The target was a DUF4054 domain-containing protein from Aeromonas. Its binding site was a largely helical surface of hydrophobic, polar and charged side chains, bordered by the N-terminus and a loop.

Target sequence: MDITPDIVGHFRASFFGQFGKEDTYPTEKVIFALQEASYETGGSRWGEYGSQTLKQRGMFYLAAHLLTQPTRADLKTTSFGQQYQKLRRRVGMGAIAC

The starting design was an 86-residue helical minibinder: SPELERQMAAITKQLLYLYLEAVRENRAQVARGDKRKARQAERLRQVLSRTNLALGWATPAEEPRLIRIGRRVIREAKRAIAALRG

Every structure and every effect on binding described here was computed rather than measured.

The site centred on the target helix running through Glu28, Phe32, Glu36 and Tyr39, and extended to Asp2 and the loop around Pro70. The binder met it with its first two helices. Each design was made from, and compared with, the best one so far, called the parent.

## Design 1: N26T

The first substitution evaluated was N26T, and the resulting design was predicted to bind about as tightly as the parent. Neither asparagine nor threonine made a lasting target contact at this helix 1 position, which probably explained the tolerance. Asn26 stayed.

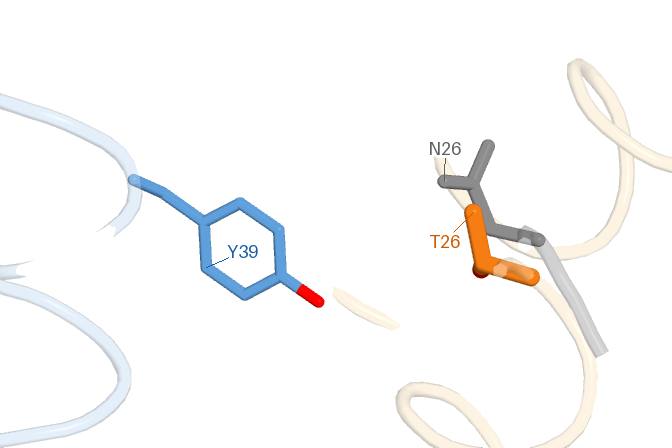
N26T and target Tyr39, with the old side chain in gray, the new one in orange and the target in blue. Each close-up shows one of several predicted models, with close polar atoms joined by dashes; the text goes by what most predictions agree on, which may be fewer bonds.

## Design 2: R45I

When introduced into helix 2, R45I impaired predicted binding. The binder's Arg45 had formed a salt bridge with target Glu36 and rested against target Tyr39. Isoleucine lacks both the charge and the reach of arginine, a plausible cause, although the variant could not be placed reliably on the target. Arg45 was kept.

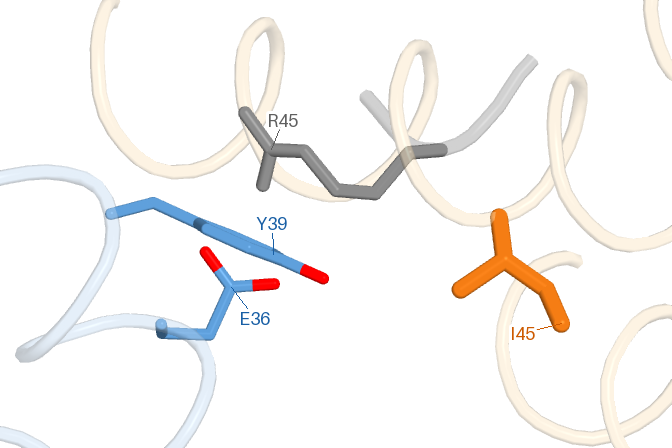
R45I with target Glu36 and Tyr39.

## Design 3: W57M

In the W57M variant, the binder's modelled hold on the target was essentially unchanged. Trp57, on helix 2, had lain against target Leu67, Thr68 and Pro70, whereas methionine touched Pro70 and Thr71. One patch of packing seemed to replace another of similar value, and the substitution was not adopted.

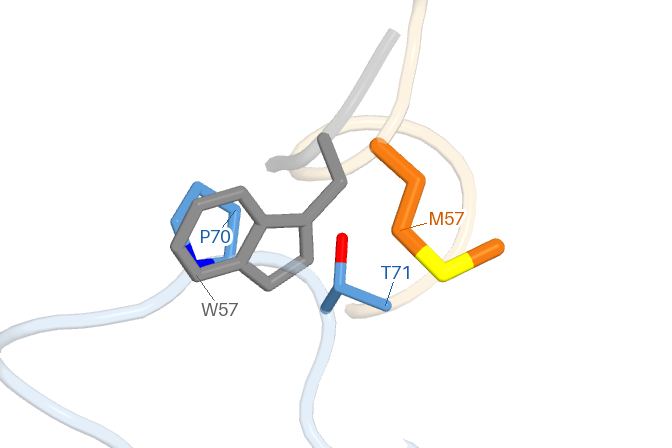
W57M with target Pro70 and Thr71, the old binder superimposed on the new pose.

## Design 4: R27I and N52S

R27I and N52S were evaluated together and gave a looser predicted binder than the parent. On helix 1, Arg27 had hydrogen-bonded to the backbone of target Met1 and paired with the charge of target Asp2. On helix 2, Asn52 had touched target Phe32. Isoleucine cannot make those polar bonds, and serine offers less surface for packing. With no dependable model of the complex, neither could be blamed alone, and both were dropped.

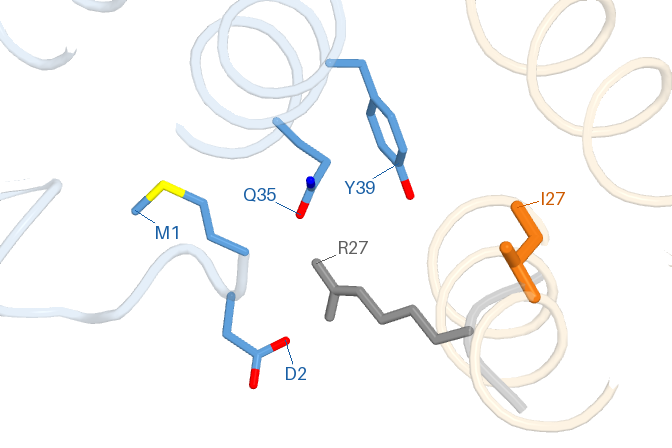
R27I with target Met1, Asp2, Gln35 and Tyr39, the variant superimposed on the parent's pose.

## Design 5: N52I

Introducing N52I greatly improved predicted binding. Like asparagine, the binder's Ile52 sat against target Phe32, but it offered the ring a hydrocarbon surface. This was probably a better match, since burying a polar amide costs hydrogen bonds to water. Elsewhere, binder Arg27 gained packing with target Asp2 and a hydrogen bond to target Gln35, while binder Val23 lost touch with target Tyr39. This design became the parent.

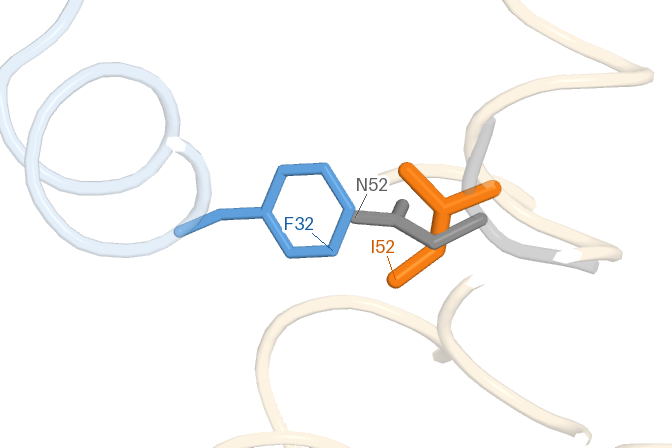
N52I with target Phe32.

## Design 6: R45Y

With R45Y, the binder's computed hold was far weaker. In the parent, Arg45 still paired with target Glu36 and leaned on target Tyr39, but the variant yielded no trustworthy bound structure. Tyrosine, like isoleucine earlier, can pack but cannot form a salt bridge, suggesting that the positive charge mattered. Arg45 remained.

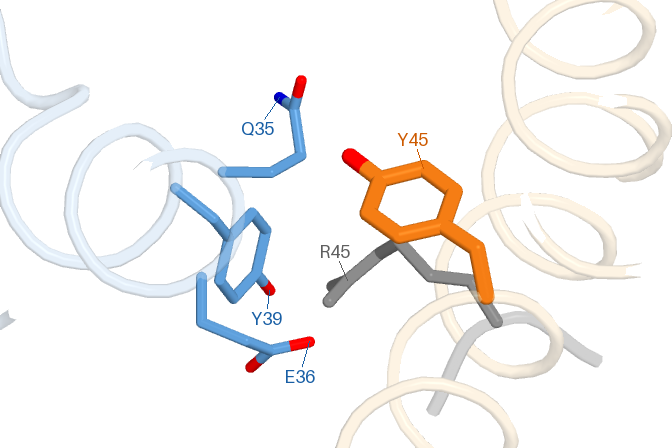
R45Y with target Gln35, Glu36 and Tyr39.

## Design 7: L16I

Next came L16I, which produced a tighter predicted binder than the parent. On helix 1, the parent's Leu16 touched only target Phe32, whereas Ile16 also reached Glu28 and Lys29. Isoleucine is the same size as leucine but branches closer to the backbone, a shape that apparently fitted better. Binder Tyr19 also gained a hydrogen bond to the backbone of target Glu36, and binder Leu20 met target Ile31. L16I was carried forward with N52I.

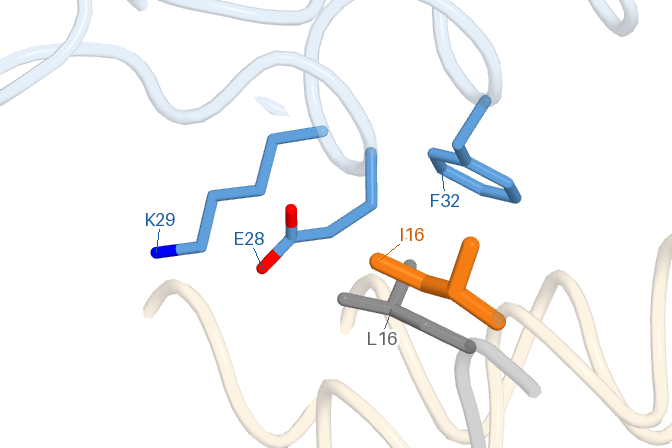
L16I with target Glu28, Lys29 and Phe32.

## Design 8: Y19M and R27M

Introduced together into helix 1, Y19M and R27M severely impaired predicted binding. Binder Tyr19 had nestled against target Phe32, Gln35 and Glu36 and hydrogen-bonded to Glu36, while binder Arg27 had held target Met1 and Asp2. Methionine supplies no ring, hydroxyl or charge to reproduce these interactions. The variant's placement was uncertain, and the two effects could not be separated. Neither substitution was kept.

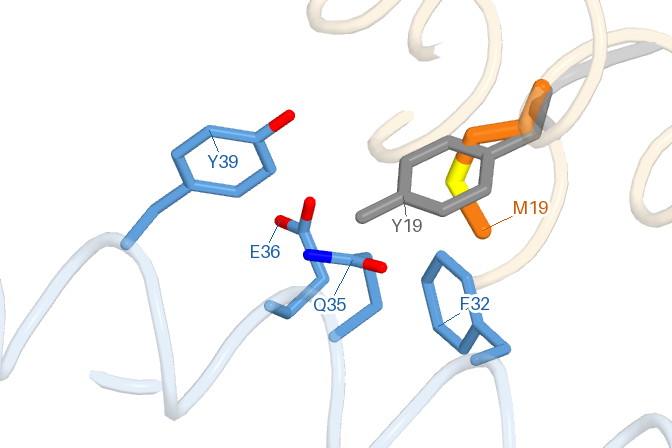
Y19M with target Phe32, Gln35, Glu36 and Tyr39, the variant superimposed on the parent's pose.

## Design 9: I16W

In the I16W variant, the expected hold on the target was much weaker. Binder Ile16 had fitted against target Glu28, Lys29 and Phe32. The much larger indole may have crowded the helices apart, though no reliable complex emerged to confirm this. Ile16 was retained.

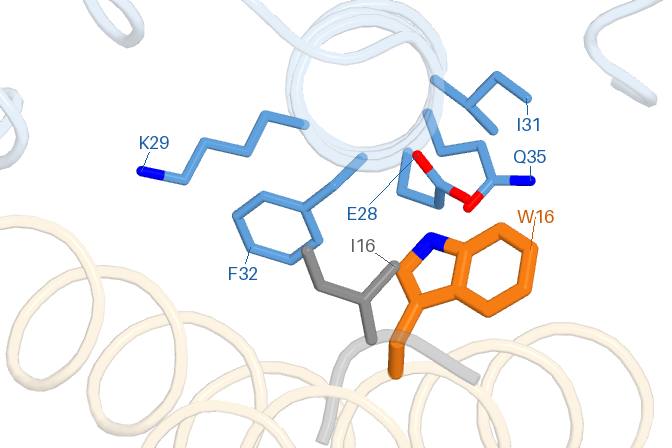
I16W with target Glu28, Lys29, Ile31, Phe32 and Gln35.

## Design 10: A82E

Evaluating A82E gave a binder predicted to be about as tight as the parent. The position lay on helix 3, where neither alanine nor glutamate engaged the target, so the added charge presumably had little to act on. Ala82 stayed.

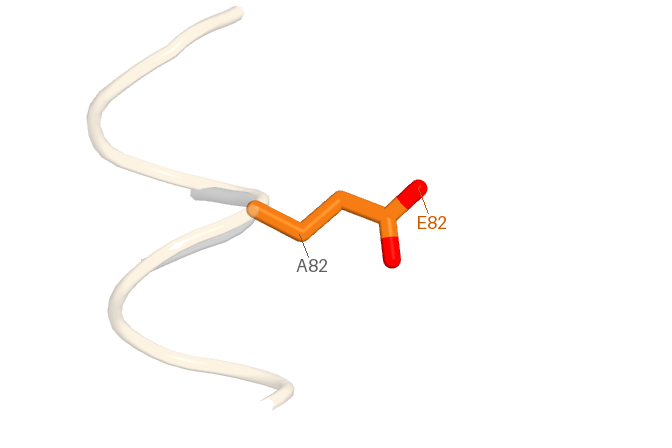
A82E, with no target residue near enough to be drawn.

## Design 11: G56M and W57R

When introduced into helix 2, G56M and W57R together improved predicted binding. Gly56 had made no lasting contact, but Met56 reached target Phe32, Leu67 and Pro70, spanning a hydrophobic patch between helices and loop. The parent's Trp57 lay against target Gln69 and Pro70; Arg57 kept the packing with Pro70 and added a hydrogen bond to its backbone. Either change could have contributed, and both passed into the new parent.

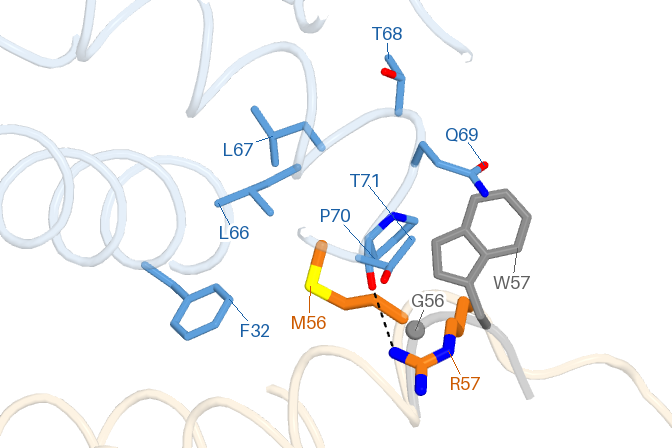
G56M and W57R with target Phe32 and Leu66 through Thr71.

## Design 12: I52V

With I52V, the modelled hold on the target stayed about the same. Valine is one carbon smaller than isoleucine but similarly branched and hydrophobic, and it still touched target Phe32, which apparently sufficed. The parent kept Ile52.

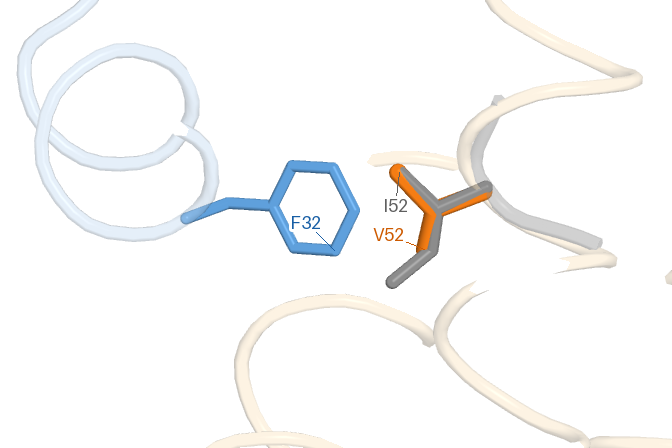
I52V with target Phe32.

## Design 13: R27Q

R27Q was evaluated next, and the design roughly matched the parent in predicted affinity. Binder Arg27's salt bridge to target Asp2 and backbone hydrogen bond to target Met1 gave way to a hydrogen bond between glutamine and Asp2. The charge seemed dispensable here, but with no gain, Arg27 stayed.

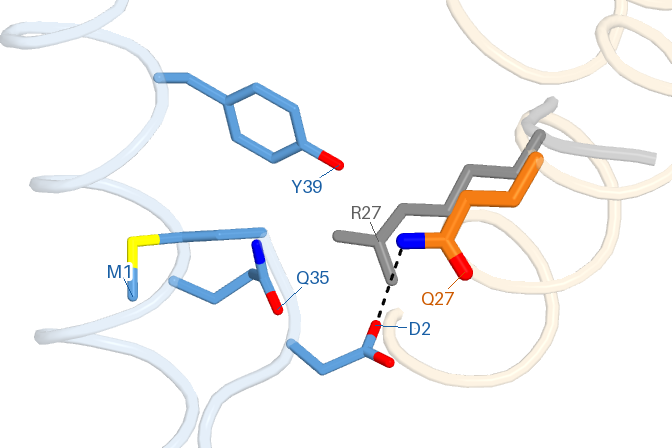
R27Q with target Met1, Asp2, Gln35 and Tyr39.

## Design 14: R27Y

Introducing R27Y had no appreciable effect on computed binding. Tyrosine preserved the hydrogen bond to the backbone of target Met1 and gave up the salt bridge with target Asp2. Ion pairs at the edge of an interface often add little because water competes for them, as may have happened here. The parent was unchanged.

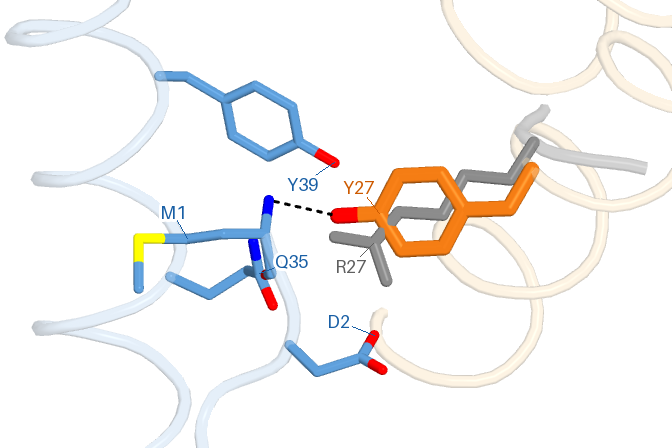
R27Y with target Met1, Asp2, Gln35 and Tyr39.

## Design 15: M56V

In the M56V variant, the predicted hold was weaker. Binder Met56 had stretched across target Phe32, Leu67 and Pro70, whereas the shorter valine reached only Pro70. The position thus appeared to need length as well as hydrophobicity. Met56 was kept.

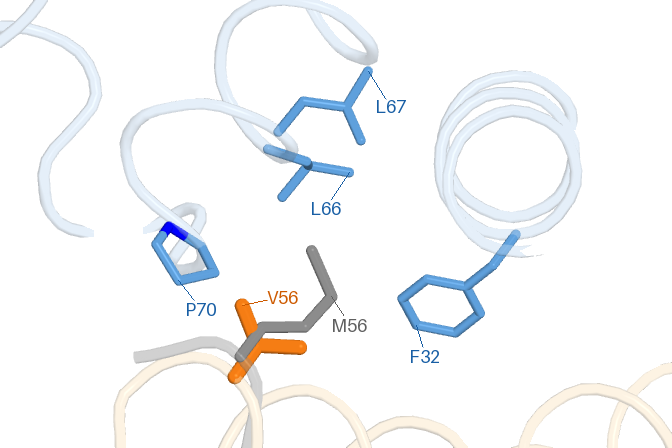
M56V with target Phe32, Leu66, Leu67 and Pro70.

## Design 16: I52F

The substitution under evaluation was I52F, and it made a far looser predicted binder than the parent. Like isoleucine, the new ring touched target Phe32, but binder Ile16 lost that target residue, and binder Met56 lost both it and target Leu67. The extra bulk probably kept its neighbours from seating, so the damage showed away from the substituted position. Ile52 remained.

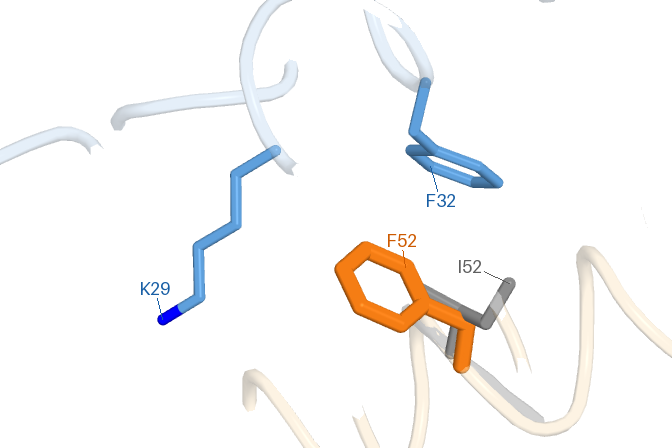
I52F with target Lys29 and Phe32.

## Design 17: R27N

When introduced into the parent, R27N left predicted binding much as it was. Asparagine only grazed target Asp2, replacing neither arginine's salt bridge to it nor the hydrogen bond to target Met1. This strengthened the inference that those bonds contributed little in this parent. Arg27 stayed.

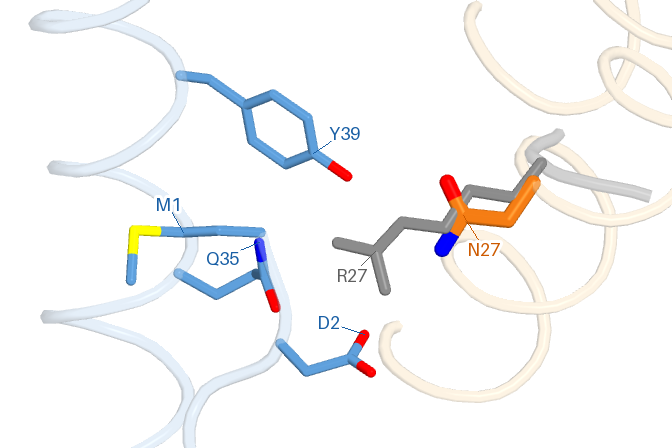
R27N with target Met1, Asp2, Gln35 and Tyr39.

## Design 18: I16E

With I16E, the binder's computed hold was far weaker. Glutamate still touched target Glu28 and formed a salt bridge with target Lys29, but lacked isoleucine's contact with target Phe32. Binder Lys13 also lost target Glu28. New contacts elsewhere, a hydrogen bond from binder Arg27 to target Gln35 and packing of binder Met56 against target Lys29, did not compensate. Lost hydrophobic packing, and perhaps repulsion from Glu28, likely outweighed the new ion pair. Ile16 was retained.

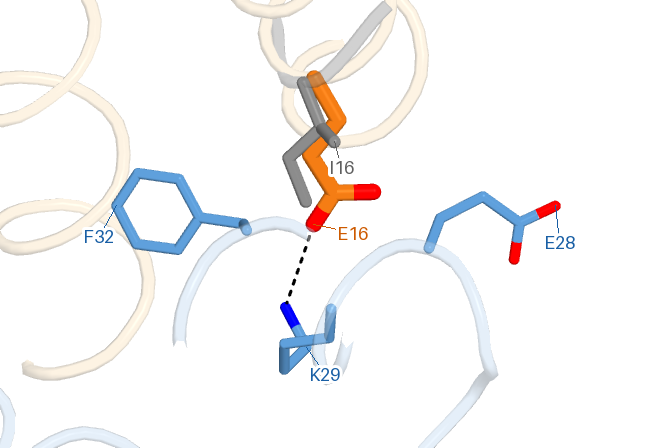
I16E with target Glu28, Lys29 and Phe32.

## The resulting binder

Design 11 was the best overall. It carried L16I, N52I, G56M and W57R, had a confidently modelled interface, and was predicted to bind far more tightly than the starting design.

Final sequence: SPELERQMAAITKQLIYLYLEAVRENRAQVARGDKRKARQAERLRQVLSRTILALMRATPAEEPRLIRIGRRVIREAKRAIAALRG

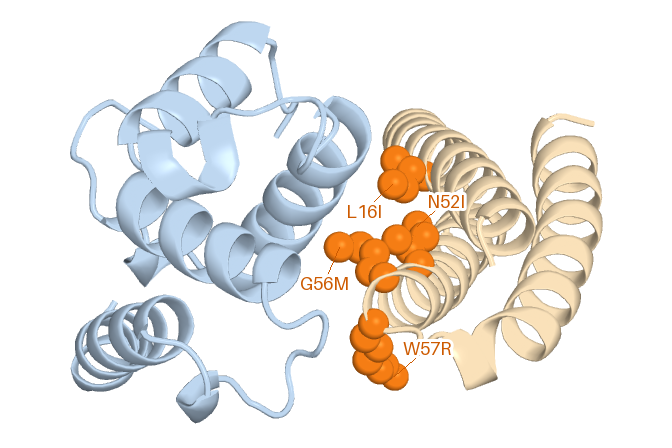
The final complex, with the target in pale blue, the binder in pale orange and the side chains that differ from the start as orange spheres.

## What the predictions favored

Above all, the predictions favored well-sized hydrophobic side chains around target Phe32. Binder position 16 did best with isoleucine, position 52 with isoleucine or valine, and position 56 with methionine, long enough to reach target Phe32 and Leu67 as well as Pro70. Binder Leu53, never varied, lay on the same patch.

Beside this patch, they favored keeping the partners of target Glu36: a positively charged Arg45 and probably the ring and hydroxyl of Tyr19, although the latter was only replaced in a pair. The binder's edges were more forgiving. Position 27 accepted glutamine, tyrosine or asparagine, while isoleucine and methionine were never tested there alone. Position 57 accepted tryptophan or methionine, and arginine alongside Met56, all touching target Pro70.

The predictions disfavored bulky aromatics at binder positions 16 and 52, an acid at 16, a small polar residue at 52, a short side chain at 56 and loss of the charge at 45.